Scientist: The target is a DUF1840 domain-containing protein from Pseudomonadota: MSLYRFKSRETGDLVMLAQHGKRLLEILGKDPSGPGVVMHQQMPAAIQAIRDAIVLEEADQKRQIEEAAARGDVAPVFDQVSLRMRSAPFIEMLERCEKAGVEIVWGV

The starting binder is this nanobody: EVQLVESGGGLVQPGRSLTLSCAASGFISSINNMGWYRQAPGKQRELVAAIQGGEPIEADSVKGRFTISRDNAKNSIYLQMNSLRPEDTALYYCAAFVSLVLQYYWGQGTQVTVSS

Predicted starting complex, target first:
Amino acid sequence: MSLYRFKSRETGDLVMLAQHGKRLLEILGKDPSGPGVVMHQQMPAAIQAIRDAIVLEEADQKRQIEEAAARGDVAPVFDQVSLRMRSAPFIEMLERCEKAGVEIVWGV
Amino acid sequence: EVQLVESGGGLVQPGRSLTLSCAASGFISSINNMGWYRQAPGKQRELVAAIQGGEPIEADSVKGRFTISRDNAKNSIYLQMNSLRPEDTALYYCAAFVSLVLQYYWGQGTQVTVSS
């Protein structure tokens, strides 16, 4: 089990399971395998991308539940921790860093 | 740079249909996702539908009534809006997400008004 560490002088470090950090970076179109940065000017777009991904995940899960019910099948089982729950601390970090004008980095 | 041009908005009666169009131009090879958003007066802009990784997905609030589609040859996306209701009244925006620069590009918006 490995960890992702997002660093900022504004908030300090945010640590999460590597699979969750990887998913967040994939949503942003960032390479999760190496170091990277989100500049403060990019943070509104980053927040929007994550919020959109949450809405889309929830809509897709509802669709899968409804389709299974229509077939008479057992409802699908999803991860216990949703993207909404996993991403909330990172969105808060993005919001604080955007306001403060400081970047977020990882892999360093 | 990416430019987006929306069309198809207007005034319609409840229960009717409208099709919105959005044509993309400029540096379109860099676009990762495209989608439709709307903003009603006094409300935050919300996602209506998107095509992400080739998969069309509609937000729960419009599921079953609105359908997003794409024509890659024309670099365009469409929003088919059926069974329109007064609460669908909003300024509708087309947007493109370019992850290389972590930037959303927005059209000017097209007004949809649903009123009897």

Where do they meet?

Colleague: All structures and outcomes here are computed, not measured. Numbering runs sequentially along each chain, with no antibody scheme. The site is mostly helical. The binder's framework residues Tyr37 and Leu47 cover a patch formed by target Asp52, Val55 and Leu56, while its Asp60 and Lys63 form salt bridges with target Lys62 and Glu66. CDR3 reaches from target Ala45, Gln48 and Ala49 across to Gly29 in a loop and Val38 in a strand.

Scientist: How would you describe the impact of I57Y with L102H on binding?

Colleague: Negative, the prediction says. In the starting binder, Ile57 in CDR2 rests on target Leu56, and Leu102 in CDR3 nestles among target Leu28, Val38, Gln42 and Ala46. With both aliphatic side chains replaced by more polar rings, the binder has no reliable placement. Neither mutation can be blamed alone.

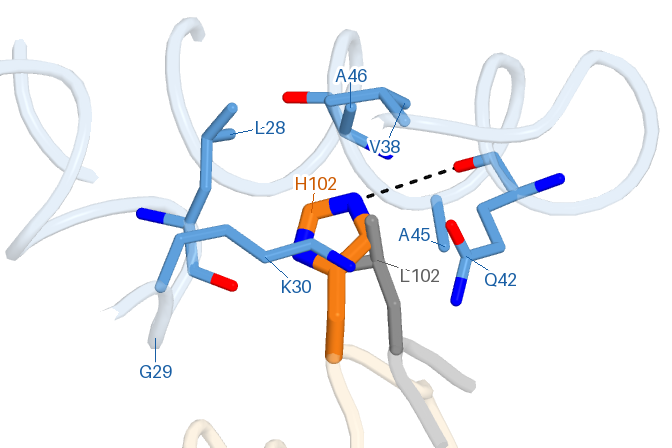
L102H near target Leu28, Val38, Gln42 and Ala46, with the old side chain gray, the new one orange and target residues blue. The close-ups each come from a single predicted structure, whose polar contacts are dashed; the text counts only contacts that most of the models share.

Scientist: Is predicted binding gained or reduced with L102K?

Colleague: Reduced. Leucine fits against target Leu28 and Val38, whereas the lysine mutant's pose is uncertain. Putting a charge against those nonpolar groups is probably costly.

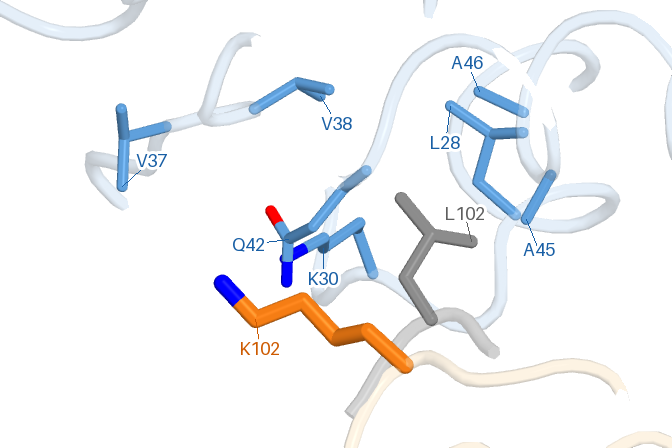
L102K laid onto the earlier design's pose, beside target Leu28, Lys30, Val38 and Gln42.

Scientist: Is Y104I something I'd regret ordering?

Colleague: Probably; predicted binding gets worse. Tyr104 in CDR3 lies across target Ala45, Gln48 and Ala49 and hydrogen-bonds to target Asp52. Isoleucine has neither the ring nor the hydroxyl, which may be why no clear pose emerges. The starting design stays.

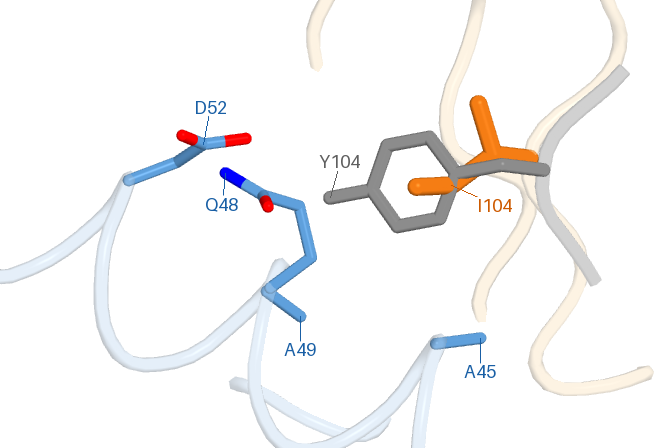
Y104I with target Ala45, Gln48, Ala49 and Asp52.

Scientist: Where does the mutant with I57R and L100D stand relative to the best design so far?

Colleague: Ahead in predicted binding, so both mutations are carried forward. Binder Arg57 leans on target Leu56 as isoleucine did, plausibly through its hydrocarbon stem. In CDR3, Leu100 had no consistent partner, while Asp100 grazes the oppositely charged target Lys30. Binder Leu102 also trades target Ala46 for Lys30. The credit can't be divided between the two mutations.

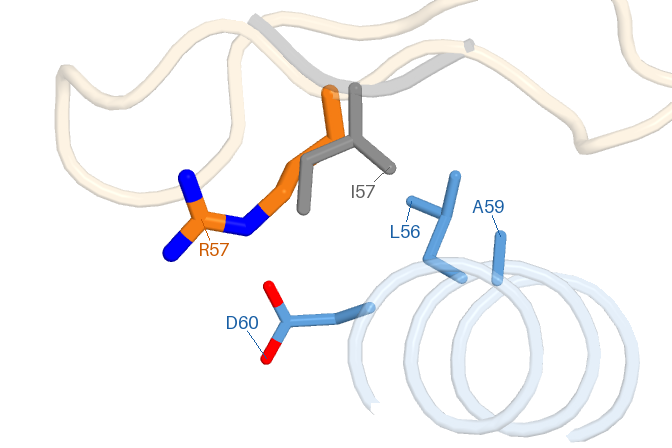
I57R with target Leu56, Ala59 and Asp60.

Scientist: Does L102F represent an improvement?

Colleague: No, a large predicted regression. Binder Leu102 sits against target Lys30, Val38 and Gln42, but the phenylalanine mutant can't be placed with confidence. Being hydrophobic is apparently not enough, and the larger, rigid ring may fit poorly.

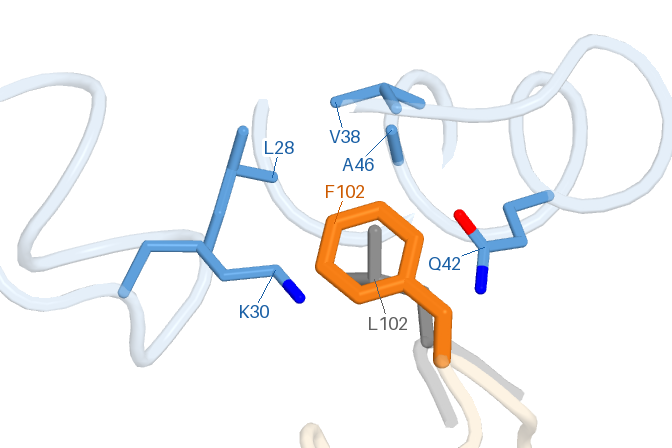
L102F with target Leu28, Lys30, Val38 and Gln42.

Scientist: True or false: L102D with Y104E strengthens predicted binding.

Colleague: False; it is predicted to weaken. Binder Leu102 lay by target Val38, and Tyr104 along the helix around target Ala49. The mutant adopts a different pose, where its Asp102 forms a salt bridge with target Arg84 and its Glu104 has no lasting contact. Two carboxylates seem ill suited to the original surface.

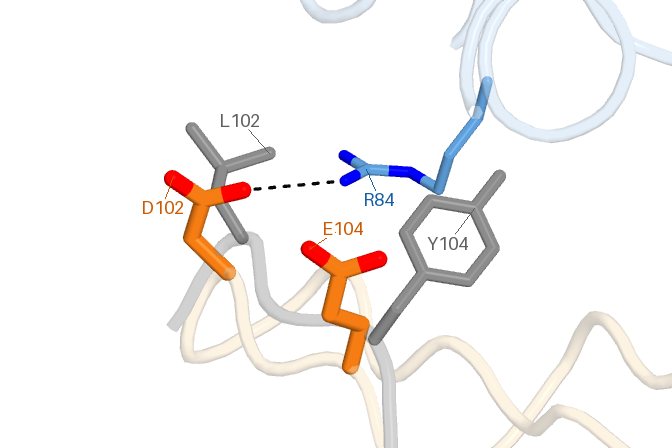
L102D and Y104E with target Arg84, the old binder laid onto the new pose.

Scientist: What is the impact of L102S?

Colleague: Strongly negative for predicted binding. Leucine's packing against target Lys30, Val38 and Gln42 gives way to an uncertain pose. Serine is probably too small and polar to fill that space.

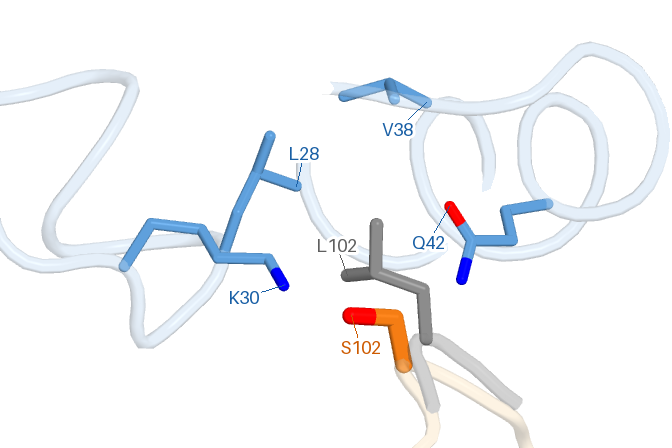
L102S laid onto the earlier design's pose, beside target Leu28, Lys30, Val38 and Gln42.

Scientist: Is modelled binding gained or reduced with Q103R?

Colleague: Gained, and the mutation is kept. This CDR3 position only brushes target Ala45, whether it holds glutamine or the positively charged arginine, so the contacts don't explain the gain.

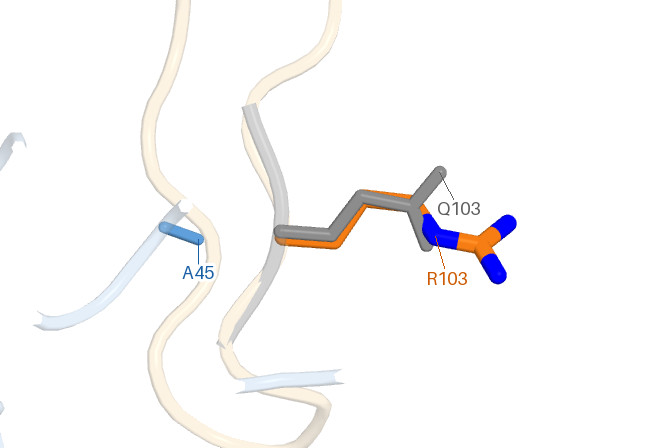
Q103R with target Ala45.

Scientist: Would I regret ordering N32T with E58Y?

Colleague: Probably; binding is expected to worsen. Asn32 in CDR1 lightly touches target Ile27 and Gly29, while threonine keeps no regular contact. Position 58 in CDR2 skims target Leu56 and Ala59 either way. Binder Ser99 also loses its backbone hydrogen bond to target Lys30, which may contribute, though either mutation could be responsible.

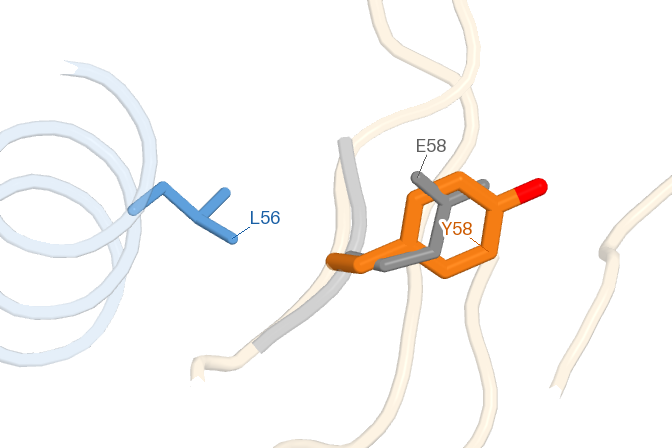
E58Y with target Leu56.

Scientist: Where does Y104K stand against the best design so far?

Colleague: Far behind in predicted binding. Binder Tyr104 rests on target Ala45 and Gln48 and hydrogen-bonds to the backbone of target Ala49. With lysine there is no dependable pose. A flexible, charged chain probably can't replace a flat ring on this helix.

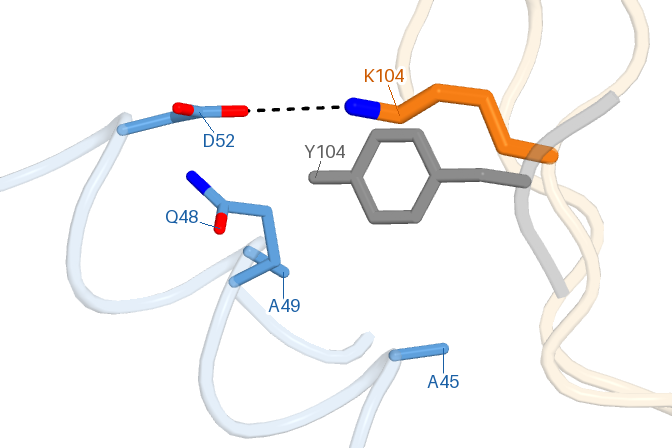
Y104K with target Ala45, Gln48, Ala49 and Asp52.

Scientist: Is Y104H an improvement?

Colleague: No, a large computed regression. Histidine retains the contacts with target Ala45 and Gln48 but not the hydrogen bond to Ala49. Binder Leu47 picks up target Val55, while binder Ser99 loses its bond to target Lys30. A ring alone seems insufficient, so tyrosine's reach and hydroxyl may matter.

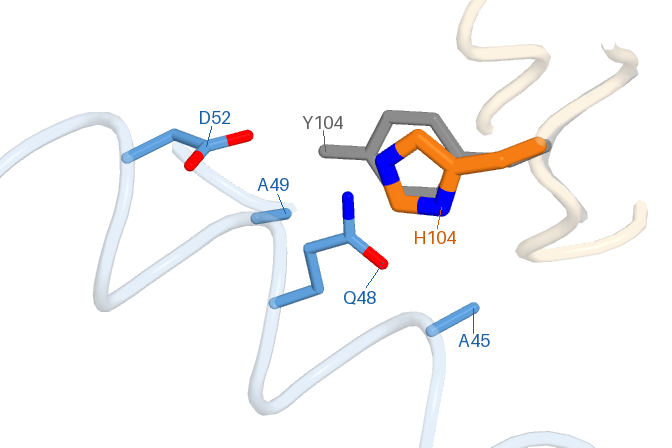
Y104H with target Ala45, Gln48, Ala49 and Asp52.

Scientist: True or false: Y104Q strengthens modelled binding.

Colleague: False; it is predicted to be much weaker. Tyrosine's seat on target Ala45 and Gln48 gives way to an unresolved pose. Glutamine can form hydrogen bonds, but presumably lacks the broad surface needed here.

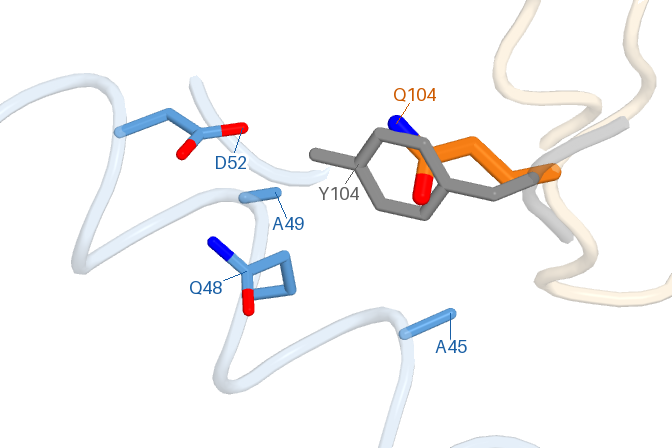
Y104Q with target Ala45, Gln48, Ala49 and Asp52.

Scientist: How would you describe the impact of Y104T?

Colleague: Very negative in the prediction, with no trustworthy pose. Threonine has a hydroxyl, but is probably too short to cover target Ala45 and Gln48 and reach the Ala49 backbone as tyrosine does.

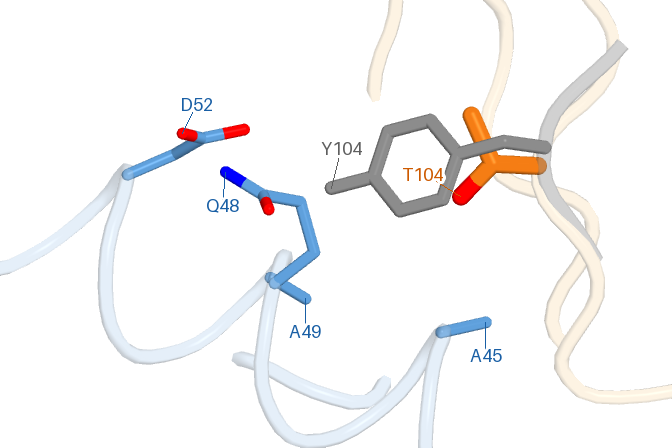
Y104T with target Ala45, Gln48, Ala49 and Asp52.

Scientist: Is predicted binding gained or reduced with A59F?

Colleague: Greatly reduced. The binder's Ala59, in CDR2, just reaches target Leu56 and Ala59. Phenylalanine presses against both and against target Val55, and binder Leu102 gains target Ala45 and Ala46. However, binder Leu47 loses target Leu56, binder Phe97 loses target Leu28, and binder Ser99 loses its bond to target Lys30. Binder Asp60 also nears the like-charged target Glu66. The bulk seems to add local packing at the expense of the wider fit.

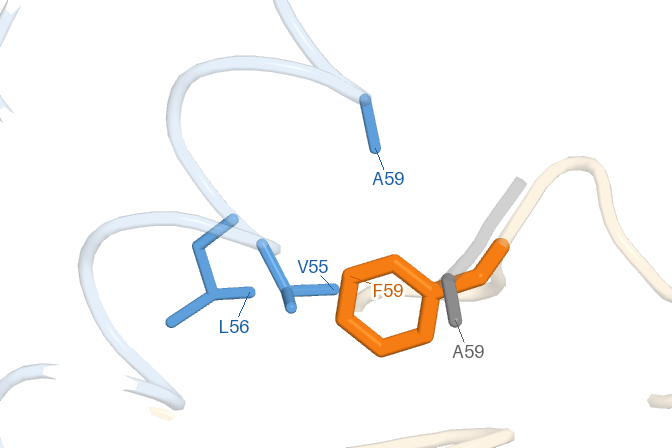
A59F with target Val55, Leu56 and Ala59.

Scientist: Is L102H with R103M an order I'd regret?

Colleague: Probably; computed binding gets far worse. Binder Leu102 contacts target Leu28, Lys30, Val38 and Gln42, and its neighbour Arg103 grazes target Ala45, but the mutant has no convincing placement. The other mutations at 102 make losing leucine the likelier cause, although this pair doesn't isolate it.

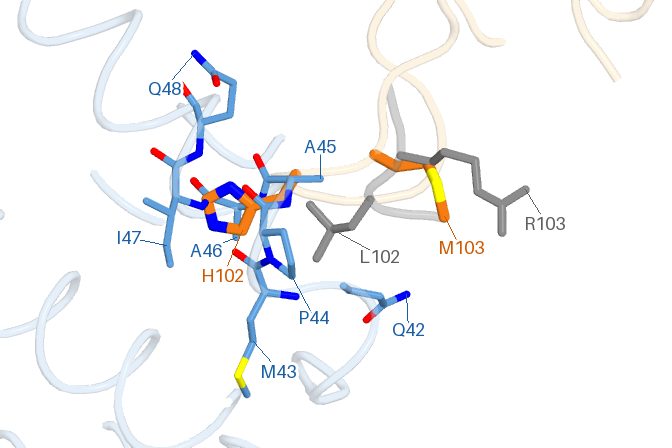
L102H and R103M laid onto the earlier design's pose, beside target Gln42, Ala45 and Ala46.

Scientist: Where does N33I stand relative to the best design so far?

Colleague: Ahead in predicted binding, and it is carried forward. Asn33 in CDR1 had no stable contact, whereas isoleucine lightly meets target Ile27 and Ala49. Binder Asn32 now rests on target Gly29, binder Gln52 hydrogen-bonds to the backbone of target Ile27, and binder Phe97 gains target Ala45. A nonpolar side chain facing nonpolar partners may help its neighbours settle.

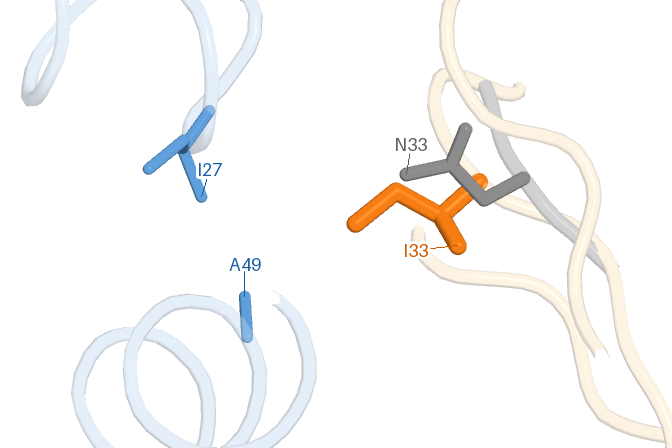
N33I with target Ile27 and Ala49.

Scientist: Does L102K represent an improvement on this background?

Colleague: No, a large predicted regression. Leucine still lies against target Lys30, Val38 and Gln42, and lysine again leaves the pose in doubt. Besides the cost of burying a charge, repulsion from target Lys30 may contribute.

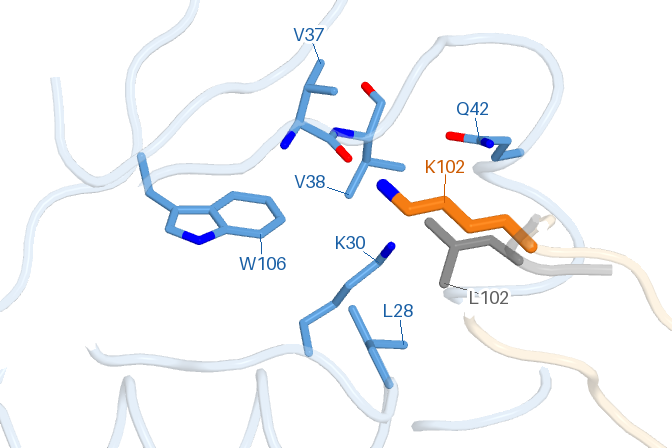
L102K laid onto the earlier design's pose, beside target Leu28, Lys30, Val38 and Gln42.

Scientist: True or false: Q52L strengthens predicted binding.

Colleague: True, it is predicted to improve, and the mutation stays. This CDR2 position exchanges glutamine's hydrogen bond to the backbone of target Ile27 for leucine's packing against target Ala53. Binder Leu47 gains target Val55, and binder Tyr104 gains a hydrogen bond to target Asp52. Nonpolar contact seems to suit this spot better.

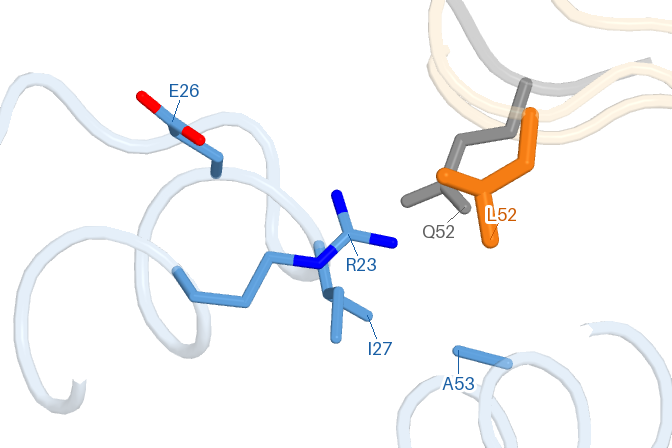
Q52L with target Arg23, Glu26, Ile27 and Ala53.

Scientist: Which design is best overall?

Colleague: The one carrying N33I, Q52L, I57R, L100D and Q103R. It has a confidently modelled interface and is predicted to bind far better than the start: EVQLVESGGGLVQPGRSLTLSCAASGFISSINIMGWYRQAPGKQRELVAAILGGEPREADSVKGRFTISRDNAKNSIYLQMNSLRPEDTALYYCAAFVSDVLRYYWGQGTQVTVSS

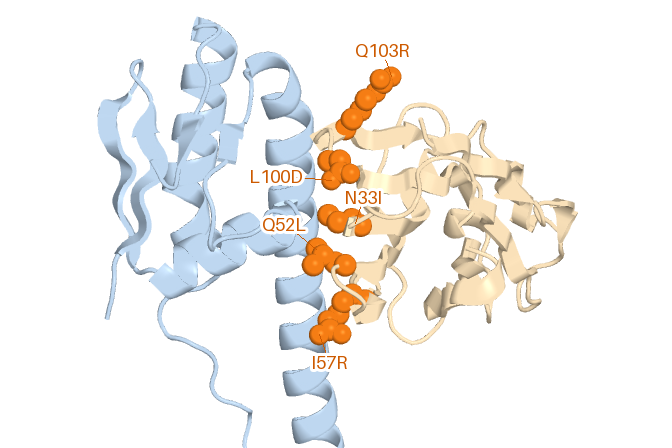
The whole final complex, with the target pale blue, the binder pale orange and side chains that differ from the start as orange spheres.

Scientist: So what does this target want from a binder?

Colleague: The predictions favor two CDR3 anchors: a medium-sized aliphatic leucine at 102, against target Lys30, Val38 and Gln42, and a tyrosine at 104, lying along the helix and hydrogen-bonding to target Asp52 and the Ala49 backbone. They also favor aliphatic side chains at binder positions 33 and 52, facing target Ala49 and Ala53.

Binder Arg57, which ends up on target Leu56 and salt-bridged to target Asp60, is favored together with binder Asp100, and binder Arg103 is favored for unclear reasons. The binder's Tyr37, Leu47, Phe97, Ser99 and framework salt bridges support the modelled interface, though none was varied.

The predictions argue against charged, small polar or aromatic residues at 102, against replacing Tyr104, and against bulk at binder position 59, where extra local packing comes with lost contacts elsewhere.